Antibody variants against the Nudix domain of mouse m7GpppN-mRNA hydrolase

The target is the Nudix hydrolase domain of mouse m7GpppN-mRNA hydrolase, an enzyme that removes the cap from messenger RNA. The site spans several loops and adjoining strands. All structures and outcomes below are computed predictions, and none has been checked by experiment.

Target sequence: MGVPTYGAIILDETLENVLLVQGYLAKSGWGFPKGKVNKEEAPHDCAAREVFEETGFDIKDYICKDDYIELRINDQLARLYIIPGVPKDTKFNPKTRREIRNIEWFSIEKLPCHRNDMTPKSKLGLAPNKFF

Starting antibody Fv: VH: QVQLVQSGAEVKKPGASVKVSCKAFGYTFTSYTIHWVRQAPGQGLEWVGWIHPKSGFTRYAQKFQGRVTMTRDTSISTAYMELSRLRSDDTAVYYCARPLTREQQALASWGQGTMVTVSS VL: DIQMTQSPSSVSASVGDRVTIACQASQYISKRLNWYQQRPGKAPQLLIYAASNLYSGVPSRFSGSGSGTDFTLTINSLQPEDFATYYCQQSQTSRFTFGGGTKLEIK

Backbone model:
């Protein structure tokens, strides 16, 4: 069984845009900020820690513990807490600069594989009509 | 012209639930959040939460988490706030409100308010 | 959640006076601070958004300033219709909070 990962779907004021991070090498694609849980770490604490490490933004006081999307891939859980209403002009500075190449806002409607992809790659779970 | 019209006053006993409605006119209902703000007699304004009508996504003030449910019916451009397990200190006027723009979240348009009285 | 502290809780003033109302946030909120006026028995009305922008139809005797955590609403040359309660409110986070209000009374 893979170690669970926890992170966040950060949405701007309009709820039309999400924050993605881009790593290096094997993680050079764009994805939601997330990472593996430590031993005895609560899911929401892991999400806050990983998001802070990767973006410099503290979601601790914004988390609703029951407000998330979960996906299971090859017996590995990924949970993303929904963090709405973060201003688009927020300054993001990763604490792990060698691991995060870029941080950018993306329109949900333009996310890959959301409309015409019926494969597990649409596992982000973001349908425009369910989310907005 | 943006207009928010709320349901009428309610009198409830402790332990009951109340559901207040807010019908929107004059704009695209699904494009803007609807906020709920209450005011107990002689007291200040208290934010309860918001709902985005397109997605149904919500956010509630922590003190109401677990007791409030916000919903909507997009076919009639109406938002709802339901508060359960009522107590006497839930007696208040409940307002719905809409932001100025989709990006500017200052509450520019307000309903007329709905008085909810909780008494034994 | 971000706590908003307004001061004073009440003020007595005369027509023509200049009044200043302060609002302090417990955390950084940039300029995401809005001001509302509420007359007795009425719904609140937006006065100022984003710290310093007058909402449509608001008289120029109202002004707002501040950024970060400390904000001010100023009313120059008070008019009889300005005697009301004033609220600040932050919209920086997904959970909004209001200040406790400042009641402006005629002296």
């Amino acid at each position: 069984m893979g170690v669970p990962t926890y992170g966040a779907i950060i949405l701007d004021e309009t709820l039309e845009n999400v924050l993605l991070v881009q790593g290096y090498l094997a993680k050079s694609g764009w994805g939601f900020p997330k990472g593996k849980v430590n031993k005895e770490e609560a899911p929401h604490d892991c999400a806050a820690r990983e998001v802070f490490e990767e973006t410099g933004f503290d979601i601790k006081d914004y988390i609703c513990k029951d407000d998330y999307i979960e996906l299971r891939i090859n017996d590995q859980l990924a949970r993303l807490y929904i963090i709405p209403g973060v201003p688009k002009d927020t300054k993001f500075n990763p604490k792990t600069r060698r691991e995060i190449r870029n941080i950018e806002w993306f329109s949900i409607e333009k996310l890959p594989c959301h409309r015409n992809d019926m494969t597990p790659k649409s596992k982000l779970g973001l349908a425009p009509n369910k989310f907005f | 012209q943006v207009q928010l019209v709320q349901s009428g006053a309610e009198v409830k006993k402790p332990g009951a639930s109340v559901k207040v409605s807010c019908k929107a006119f004059g704009y695209t209902f699904t494009s803007y959040t609807i906020h709920w703000v209450r005011q107990a007699p002689g007291q200040g304004l208290e934010w309860v939460g918001w709902i985005h009508p397109k997605s149904g996504f919500t956010r509630y003030a922590q003190k109401f988490q677990g007791r409030v449910t916000m919903t909507r019916d997009t076919s009639i451009s109406t938002a709802y706030m339901e508060l359960s397990r009522l107590r006497s200190d839930d007696t208040a006027v409940y307002y719905c409100a809409r932001p100025l723009t989709r990006e500017q979240q200052a509450l520019a348009s307000w309903g007329q308010g709905t008085m909810v009285t909780v008494s034994s | 959640d971000i706590q908003m502290t307004q001061s004073p809780s009440s003020v007595s003033a005369s027509v023509g006076d200049r009044v200043t109302i302060a609002c302090q946030a417990s955390q950084y909120i940039s300029k995401r601070l809005n001001w509302y006026q509420q007359r007795p028995g009425k719904a609140p009305q937006l006065l100022i958004y984003a710290a310093s922008n007058l909402y449509s139809g608001v008289p120029s005797r109202f002004s707002g300033s501040g950024s970060g955590t400390d904000f001010t609403l100023t009313i120059n040359s008070l008019q009889p219709e300005d005697f009301a309660t004033y609220y600040c409110q932050q919209s920086q986070t997904s959970r909004f909070t209001f200040g406790g209000g400042t009641k402006l009374e005629i002296k």

The prefixes H: and L: mark the binder's heavy and light chains, and unprefixed residue numbers belong to the target. Numbering is sequential along each chain. Each step modifies the best design so far, the incumbent, and is compared with it.

At the start, CDR-H2 lies over Leu15, Ile82 and Pro84, with H:Trp50 against Leu15 and Pro84 and H:His52 against Leu15. CDR-H3 meets Thr14 and Glu16, while the light chain reaches Glu13, Tyr62, Pro87 and Asp89.

Step 1 puts valine in place of H:Arg102, in CDR-H3, and predicted affinity is far lower. The arginine forms a salt bridge with Glu16, whereas the variant cannot be placed reliably on the target. A short, uncharged side chain cannot make that bridge, which probably contributes to the loss.

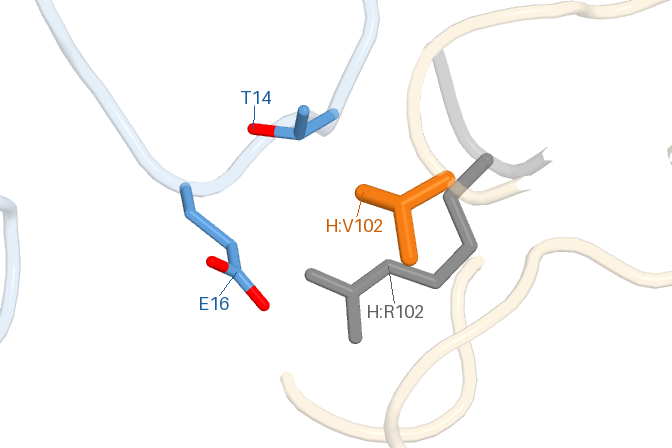
Valine in place of H:Arg102 near Thr14 and Glu16, with the old side chain gray, the new one orange and target residues blue. Here and below, any dashes link polar atoms that lie close in one sampled model; only those that persist from model to model count as bonds in the text.

Step 2, aspartate in place of L:Ser91 in CDR-L3, is computed to be unfavorable. The serine has no consistent target contact and the variant's binding geometry is uncertain, so contacts do not explain the result. Added negative charge may be poorly suited to a site rich in acidic residues.

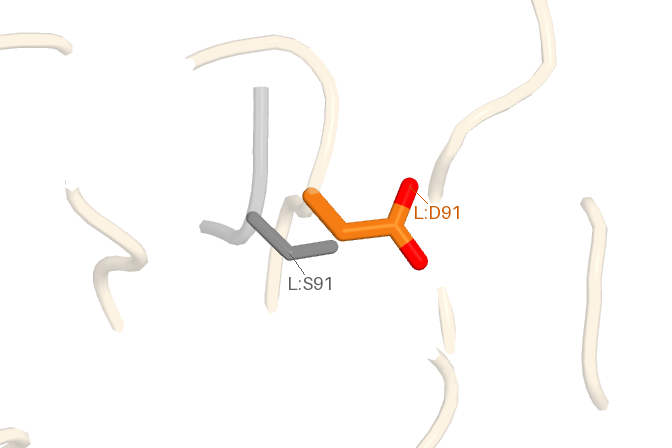
Aspartate in place of L:Ser91, with no target residue near enough to draw.

In step 3, arginine in place of H:Glu103 in CDR-H3 is predicted to be beneficial. The glutamate only rests against Thr14. The arginine forms salt bridges with Asp12 and Glu13 and lies against Lys88, despite their like charges. Pairing with the acidic loop appears to outweigh that repulsion. Elsewhere, L:Gln27 gains a hydrogen bond to Asp61, and L:Arg95 bonds to the backbone of Ile63. This variant becomes the incumbent.

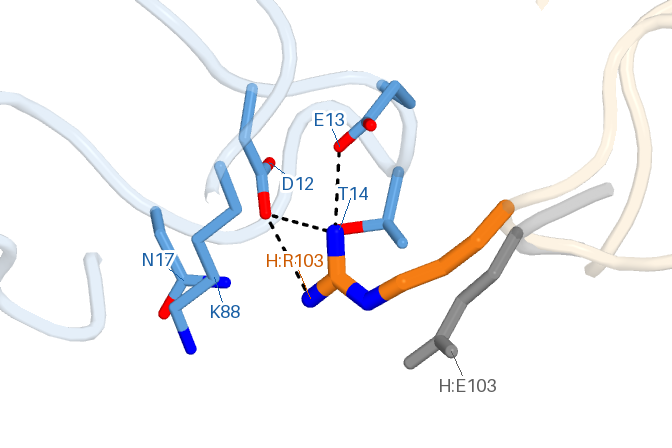
Arginine in place of H:Glu103, with Asp12, Glu13, Thr14 and Lys88.

Step 4 introduces histidine in place of L:Arg32, in CDR-L1, and predicted affinity is higher. In the incumbent, the arginine touches Pro87 and forms a salt bridge with Asp89. Histidine keeps the proline contact and hydrogen-bonds to Asp89 instead. H:Arg59 gains contact with Cys64, while H:Arg102 leaves Thr14, and the hydrogen bonds from L:Gln27 to Asp61 and from the L:Gln92 backbone to Tyr62 disappear. This mixed exchange gives no clear explanation, although a compact ring may be easier to hold in position than a flexible arginine. The substitution is carried forward.

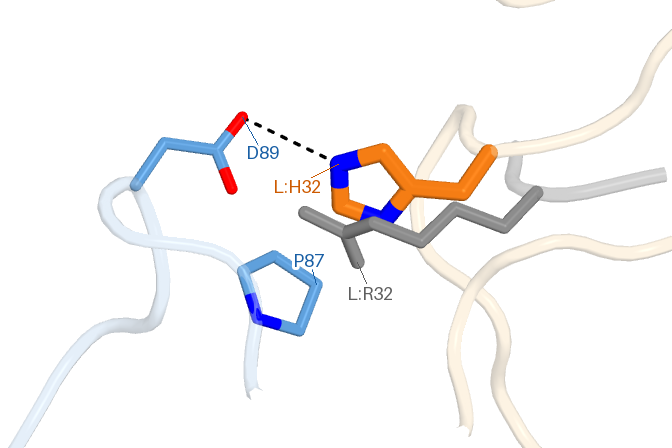
Histidine in place of L:Arg32, beside Pro87 and Asp89.

Step 5, lysine in place of H:Arg59 in CDR-H2, is predicted to be severely damaging. The arginine lies against Cys64 and Pro84, pairs with Asp67 and hydrogen-bonds to the Ile82 backbone. With lysine, no dependable complex emerges. Since the charge is unchanged, the position probably relies on arginine's reach and its flat guanidinium group, which can donate hydrogen bonds in several directions.

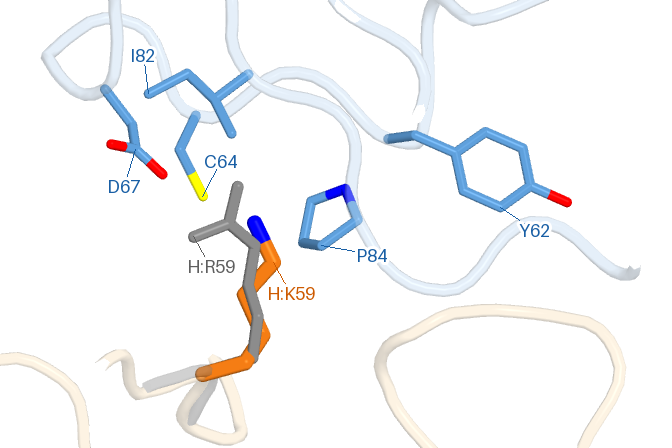
Lysine in place of H:Arg59, laid onto the incumbent's pose, with Cys64, Asp67, Ile82 and Pro84.

With asparagine in place of H:Phe57 in CDR-H2, step 6 gives much lower predicted affinity. The phenylalanine ring covers Asp67, Ile82 and Pro84, while the variant's placement is unresolved. A small polar amide is likely a poor cover for this largely nonpolar patch.

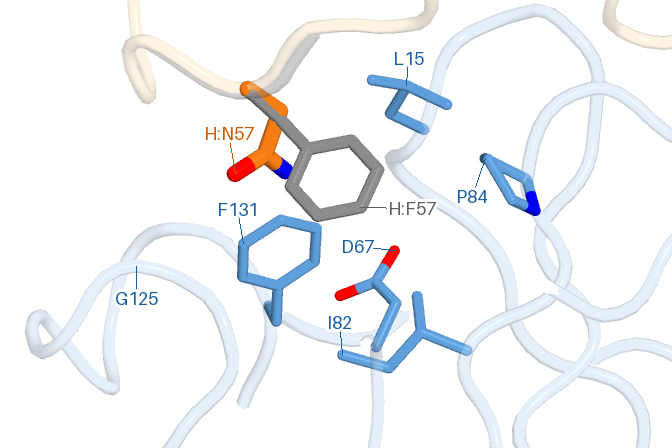
Asparagine in place of H:Phe57, overlaid on the incumbent's pose, with Leu15, Asp67, Ile82 and Pro84.

In step 7, arginine in place of L:Gln92 in CDR-L3 is predicted to be deleterious. Glutamine sits against Pro87, whereas arginine only grazes the target's Phe57, Tyr62, Pro87 and Thr90. H:Trp50 also loses its contact with Leu15. The new charge finds no acidic partner, and the longer side chain may disturb the fit.

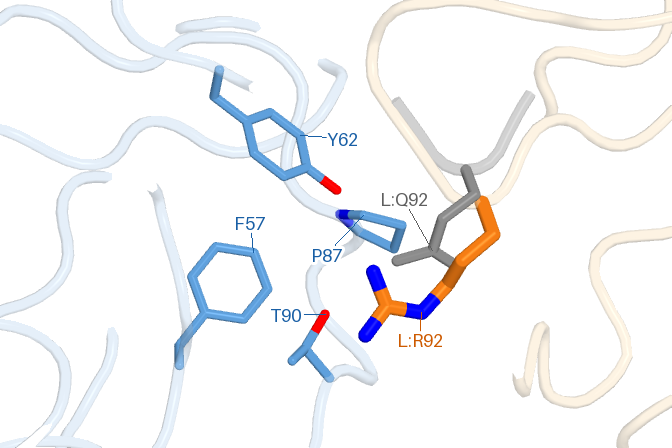
Arginine in place of L:Gln92, with the target's Phe57, Tyr62, Pro87 and Thr90.

Step 8 puts leucine in place of H:Arg102 and is computed to be unfavorable. The Glu16 salt bridge gives way to glancing contact with Glu13 and Thr14. L:Gln27 and L:Gln92 regain their hydrogen bonds, but H:Arg59 loses contact with Cys64 and H:Arg103 with Thr14. As with valine, a nonpolar side chain seems unable to make up for the missing charge pair.

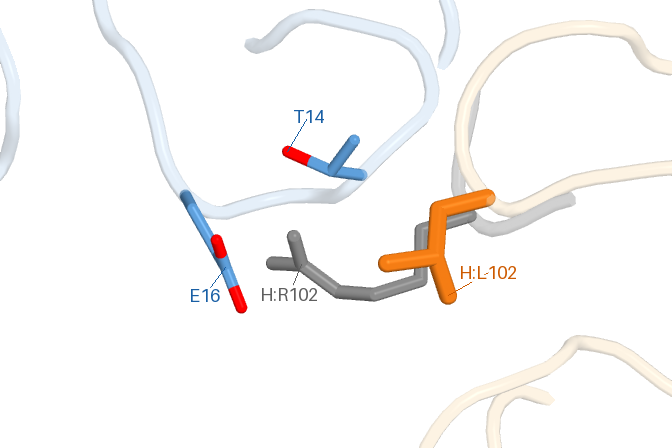
Leucine in place of H:Arg102, near Thr14 and Glu16.

Step 9 combines tyrosine in place of H:Arg102 with leucine in place of L:Thr93, in CDR-L3. Predicted affinity is far lower. The original residues supply the bridge to Glu16 and packing against Tyr62, respectively, and the variant has no trustworthy binding geometry. The result fits the earlier substitutions of H:Arg102, but the loss cannot be divided between the two changes.

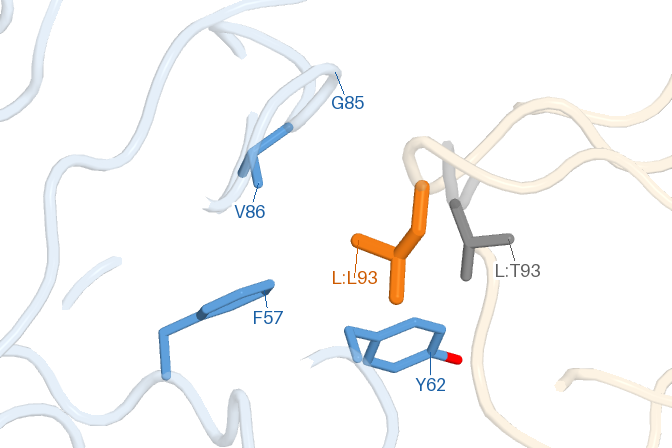
Leucine in place of L:Thr93, with the target's Phe57, Tyr62, Gly85 and Val86.

Step 10 pairs isoleucine in place of H:Phe57 with arginine in place of L:Gln92, and the combination is predicted to be about neutral. Isoleucine keeps the Pro84 contact and trades Asp67 and Ile82 for Leu15 and Leu124. The arginine rests on Pro87, as glutamine does. Because this arginine alone is unfavorable in step 7, the isoleucine may be offsetting it through better nonpolar packing. The incumbent is unchanged.

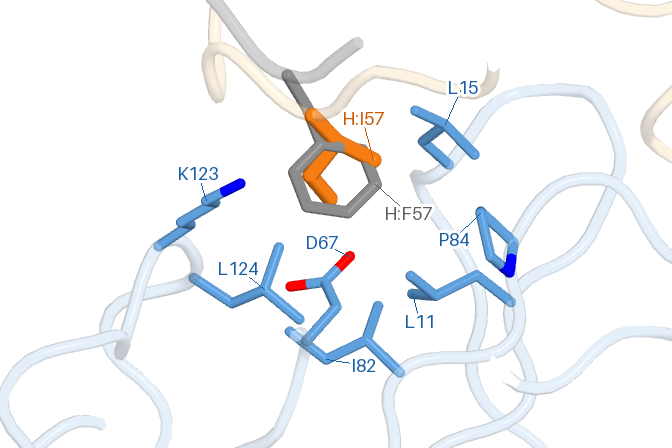
Isoleucine in place of H:Phe57, with Leu15, Asp67, Ile82, Pro84 and Leu124.

Step 11 restores glutamate in place of H:Arg103, and predicted affinity is lower. The salt bridges to Asp12 and Glu13 and the contact with Lys88 vanish, leaving only Thr14, although L:Gln27 recovers its bond to Asp61. This mirrors step 3 and supports the inference that the acidic loop prefers a positive partner.

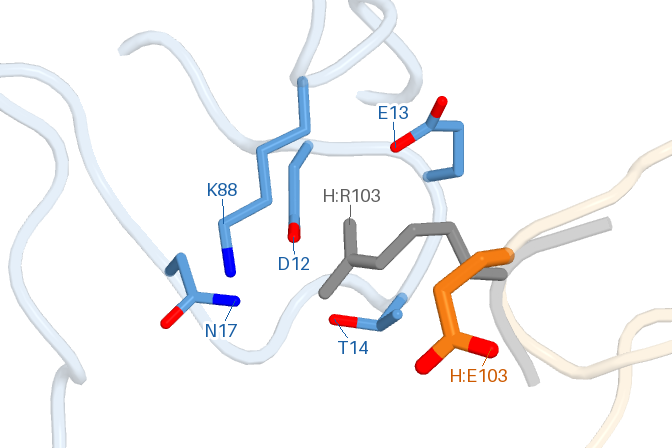
Glutamate in place of H:Arg103, with Asp12, Glu13, Thr14 and Lys88.

In step 12, aspartate in place of L:Ser94 in CDR-L3 is predicted to be strongly deleterious. Serine makes only faint contact with Pro84 and Gly85, and the variant settles into no convincing arrangement. One possible reason is that a carboxylate is costly to remove from water and cannot donate hydrogen bonds to nearby backbone carbonyls.

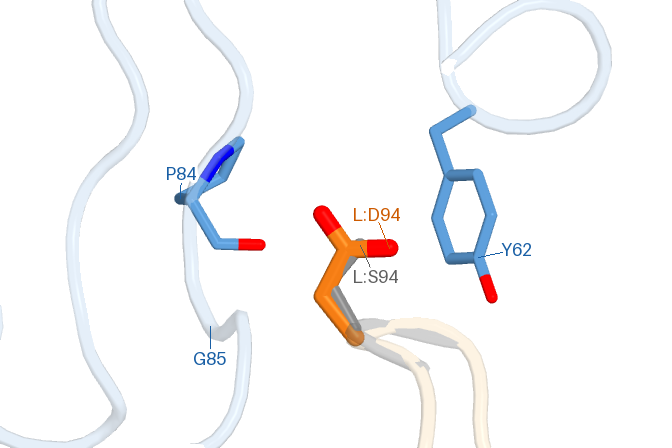
Aspartate in place of L:Ser94, laid onto the incumbent's pose, with Tyr62, Pro84 and Gly85.

Step 13 brings glycine in place of H:Arg102 together with tyrosine in place of L:Arg95, in CDR-L3, and is computed to be highly unfavorable. Glycine gives up the Glu16 bridge and scarcely reaches Glu13 and Thr14. Tyrosine lies against Tyr62, whereas L:Arg95 brushes Asp61 and Cys64. L:Ser94 gains a hydrogen bond to the Pro84 backbone, and H:Arg59 loses contact with Cys64. Removing positive charge near two acidic residues is a plausible cause, though neither substitution is tested alone.

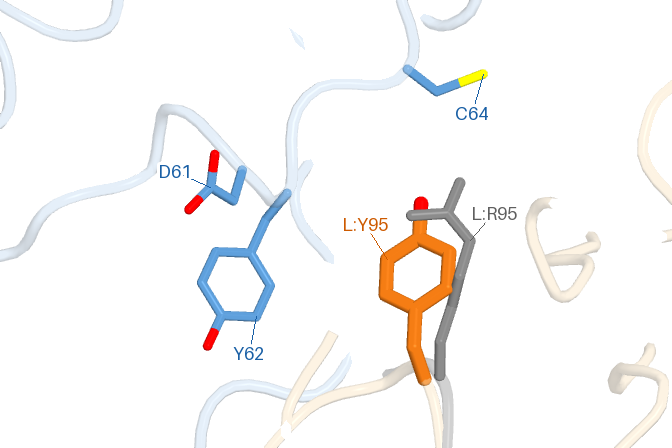
Tyrosine in place of L:Arg95, with Asp61, Tyr62 and Cys64.

Step 14, aspartate in place of L:Arg95, is predicted to be very damaging. The arginine has only marginal contact with Asp61 and Cys64, yet the variant cannot be positioned with confidence. Reversing the charge probably introduces repulsion from Asp61, suggesting that even a lightly engaged position can be sensitive to charge.

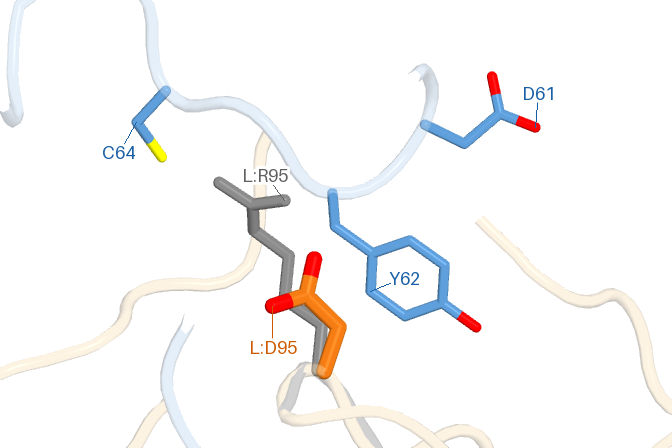
Aspartate in place of L:Arg95, overlaid on the incumbent's pose, with Asp61, Tyr62 and Cys64.

Step 15 combines isoleucine in place of H:Phe57 with asparagine in place of L:Ser94. Predicted affinity is far higher. Isoleucine sits against Leu15 and Pro84, replacing the ring's contacts with Asp67, Ile82 and Pro84. Where serine only skims Pro84 and Gly85, asparagine hydrogen-bonds to the backbones of Tyr62 and Pro84 and leans on Tyr62. Elsewhere, H:Arg59 adds a bond to the Tyr62 backbone, H:Arg103 gains packing against Glu13, and L:Gln27 again bonds to Asp61. A neutral amide reaches farther than serine and donates hydrogen bonds that aspartate cannot, which may explain the contrast with step 12. Step 10 suggests that isoleucine may also help, so the gain belongs to the pair, and both are kept.

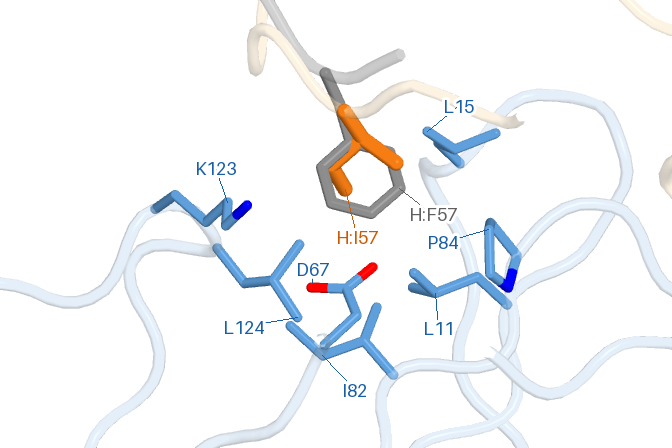
Isoleucine in place of H:Phe57, among Leu11, Leu15, Asp67, Ile82 and Pro84.

The best design is the one from step 15, with a confidently modelled interface and far higher predicted affinity than the start. It carries H:Ile57, H:Arg103, L:His32 and L:Asn94.

Final sequence: VH: QVQLVQSGAEVKKPGASVKVSCKAFGYTFTSYTIHWVRQAPGQGLEWVGWIHPKSGITRYAQKFQGRVTMTRDTSISTAYMELSRLRSDDTAVYYCARPLTRRQQALASWGQGTMVTVSS VL: DIQMTQSPSSVSASVGDRVTIACQASQYISKHLNWYQQRPGKAPQLLIYAASNLYSGVPSRFSGSGSGTDFTLTINSLQPEDFATYYCQQSQTNRFTFGGGTKLEIK

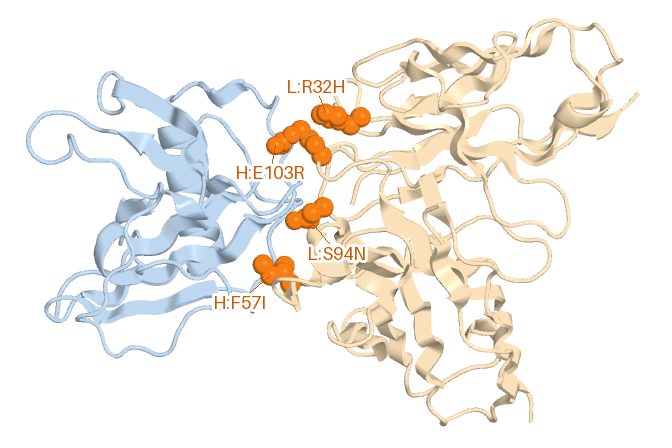
The whole final complex, with the target pale blue, the binder pale orange and side chains that differ from the start as orange spheres.

Against this target, the predictions favor a nonpolar cover over Leu15 and Pro84, flanked by arginines with acidic partners. H:Trp50, H:His52 and H:Ile57 provide the cover, though the first two are never varied. H:Arg59 pairs with Asp67 and bonds to the target backbone, H:Arg102 pairs with Glu16, and H:Arg103 with Asp12 and Glu13. On the light chain, the favored design offers hydrogen bond donors: L:His32 to Asp89, L:Asn94 to the backbones of Tyr62 and Pro84, and L:Arg95 to those of Asp61 and Ile63.

The predictions disfavor acidic side chains at H:103, L:91, L:94 and L:95, a small polar residue at H:57, and uncharged replacements at H:102. Positive charge alone does not appear sufficient, since lysine at H:59 and arginine at L:92 each lower predicted affinity. It is favored where the side chain has the length and shape to meet a carboxylate or a backbone carbonyl.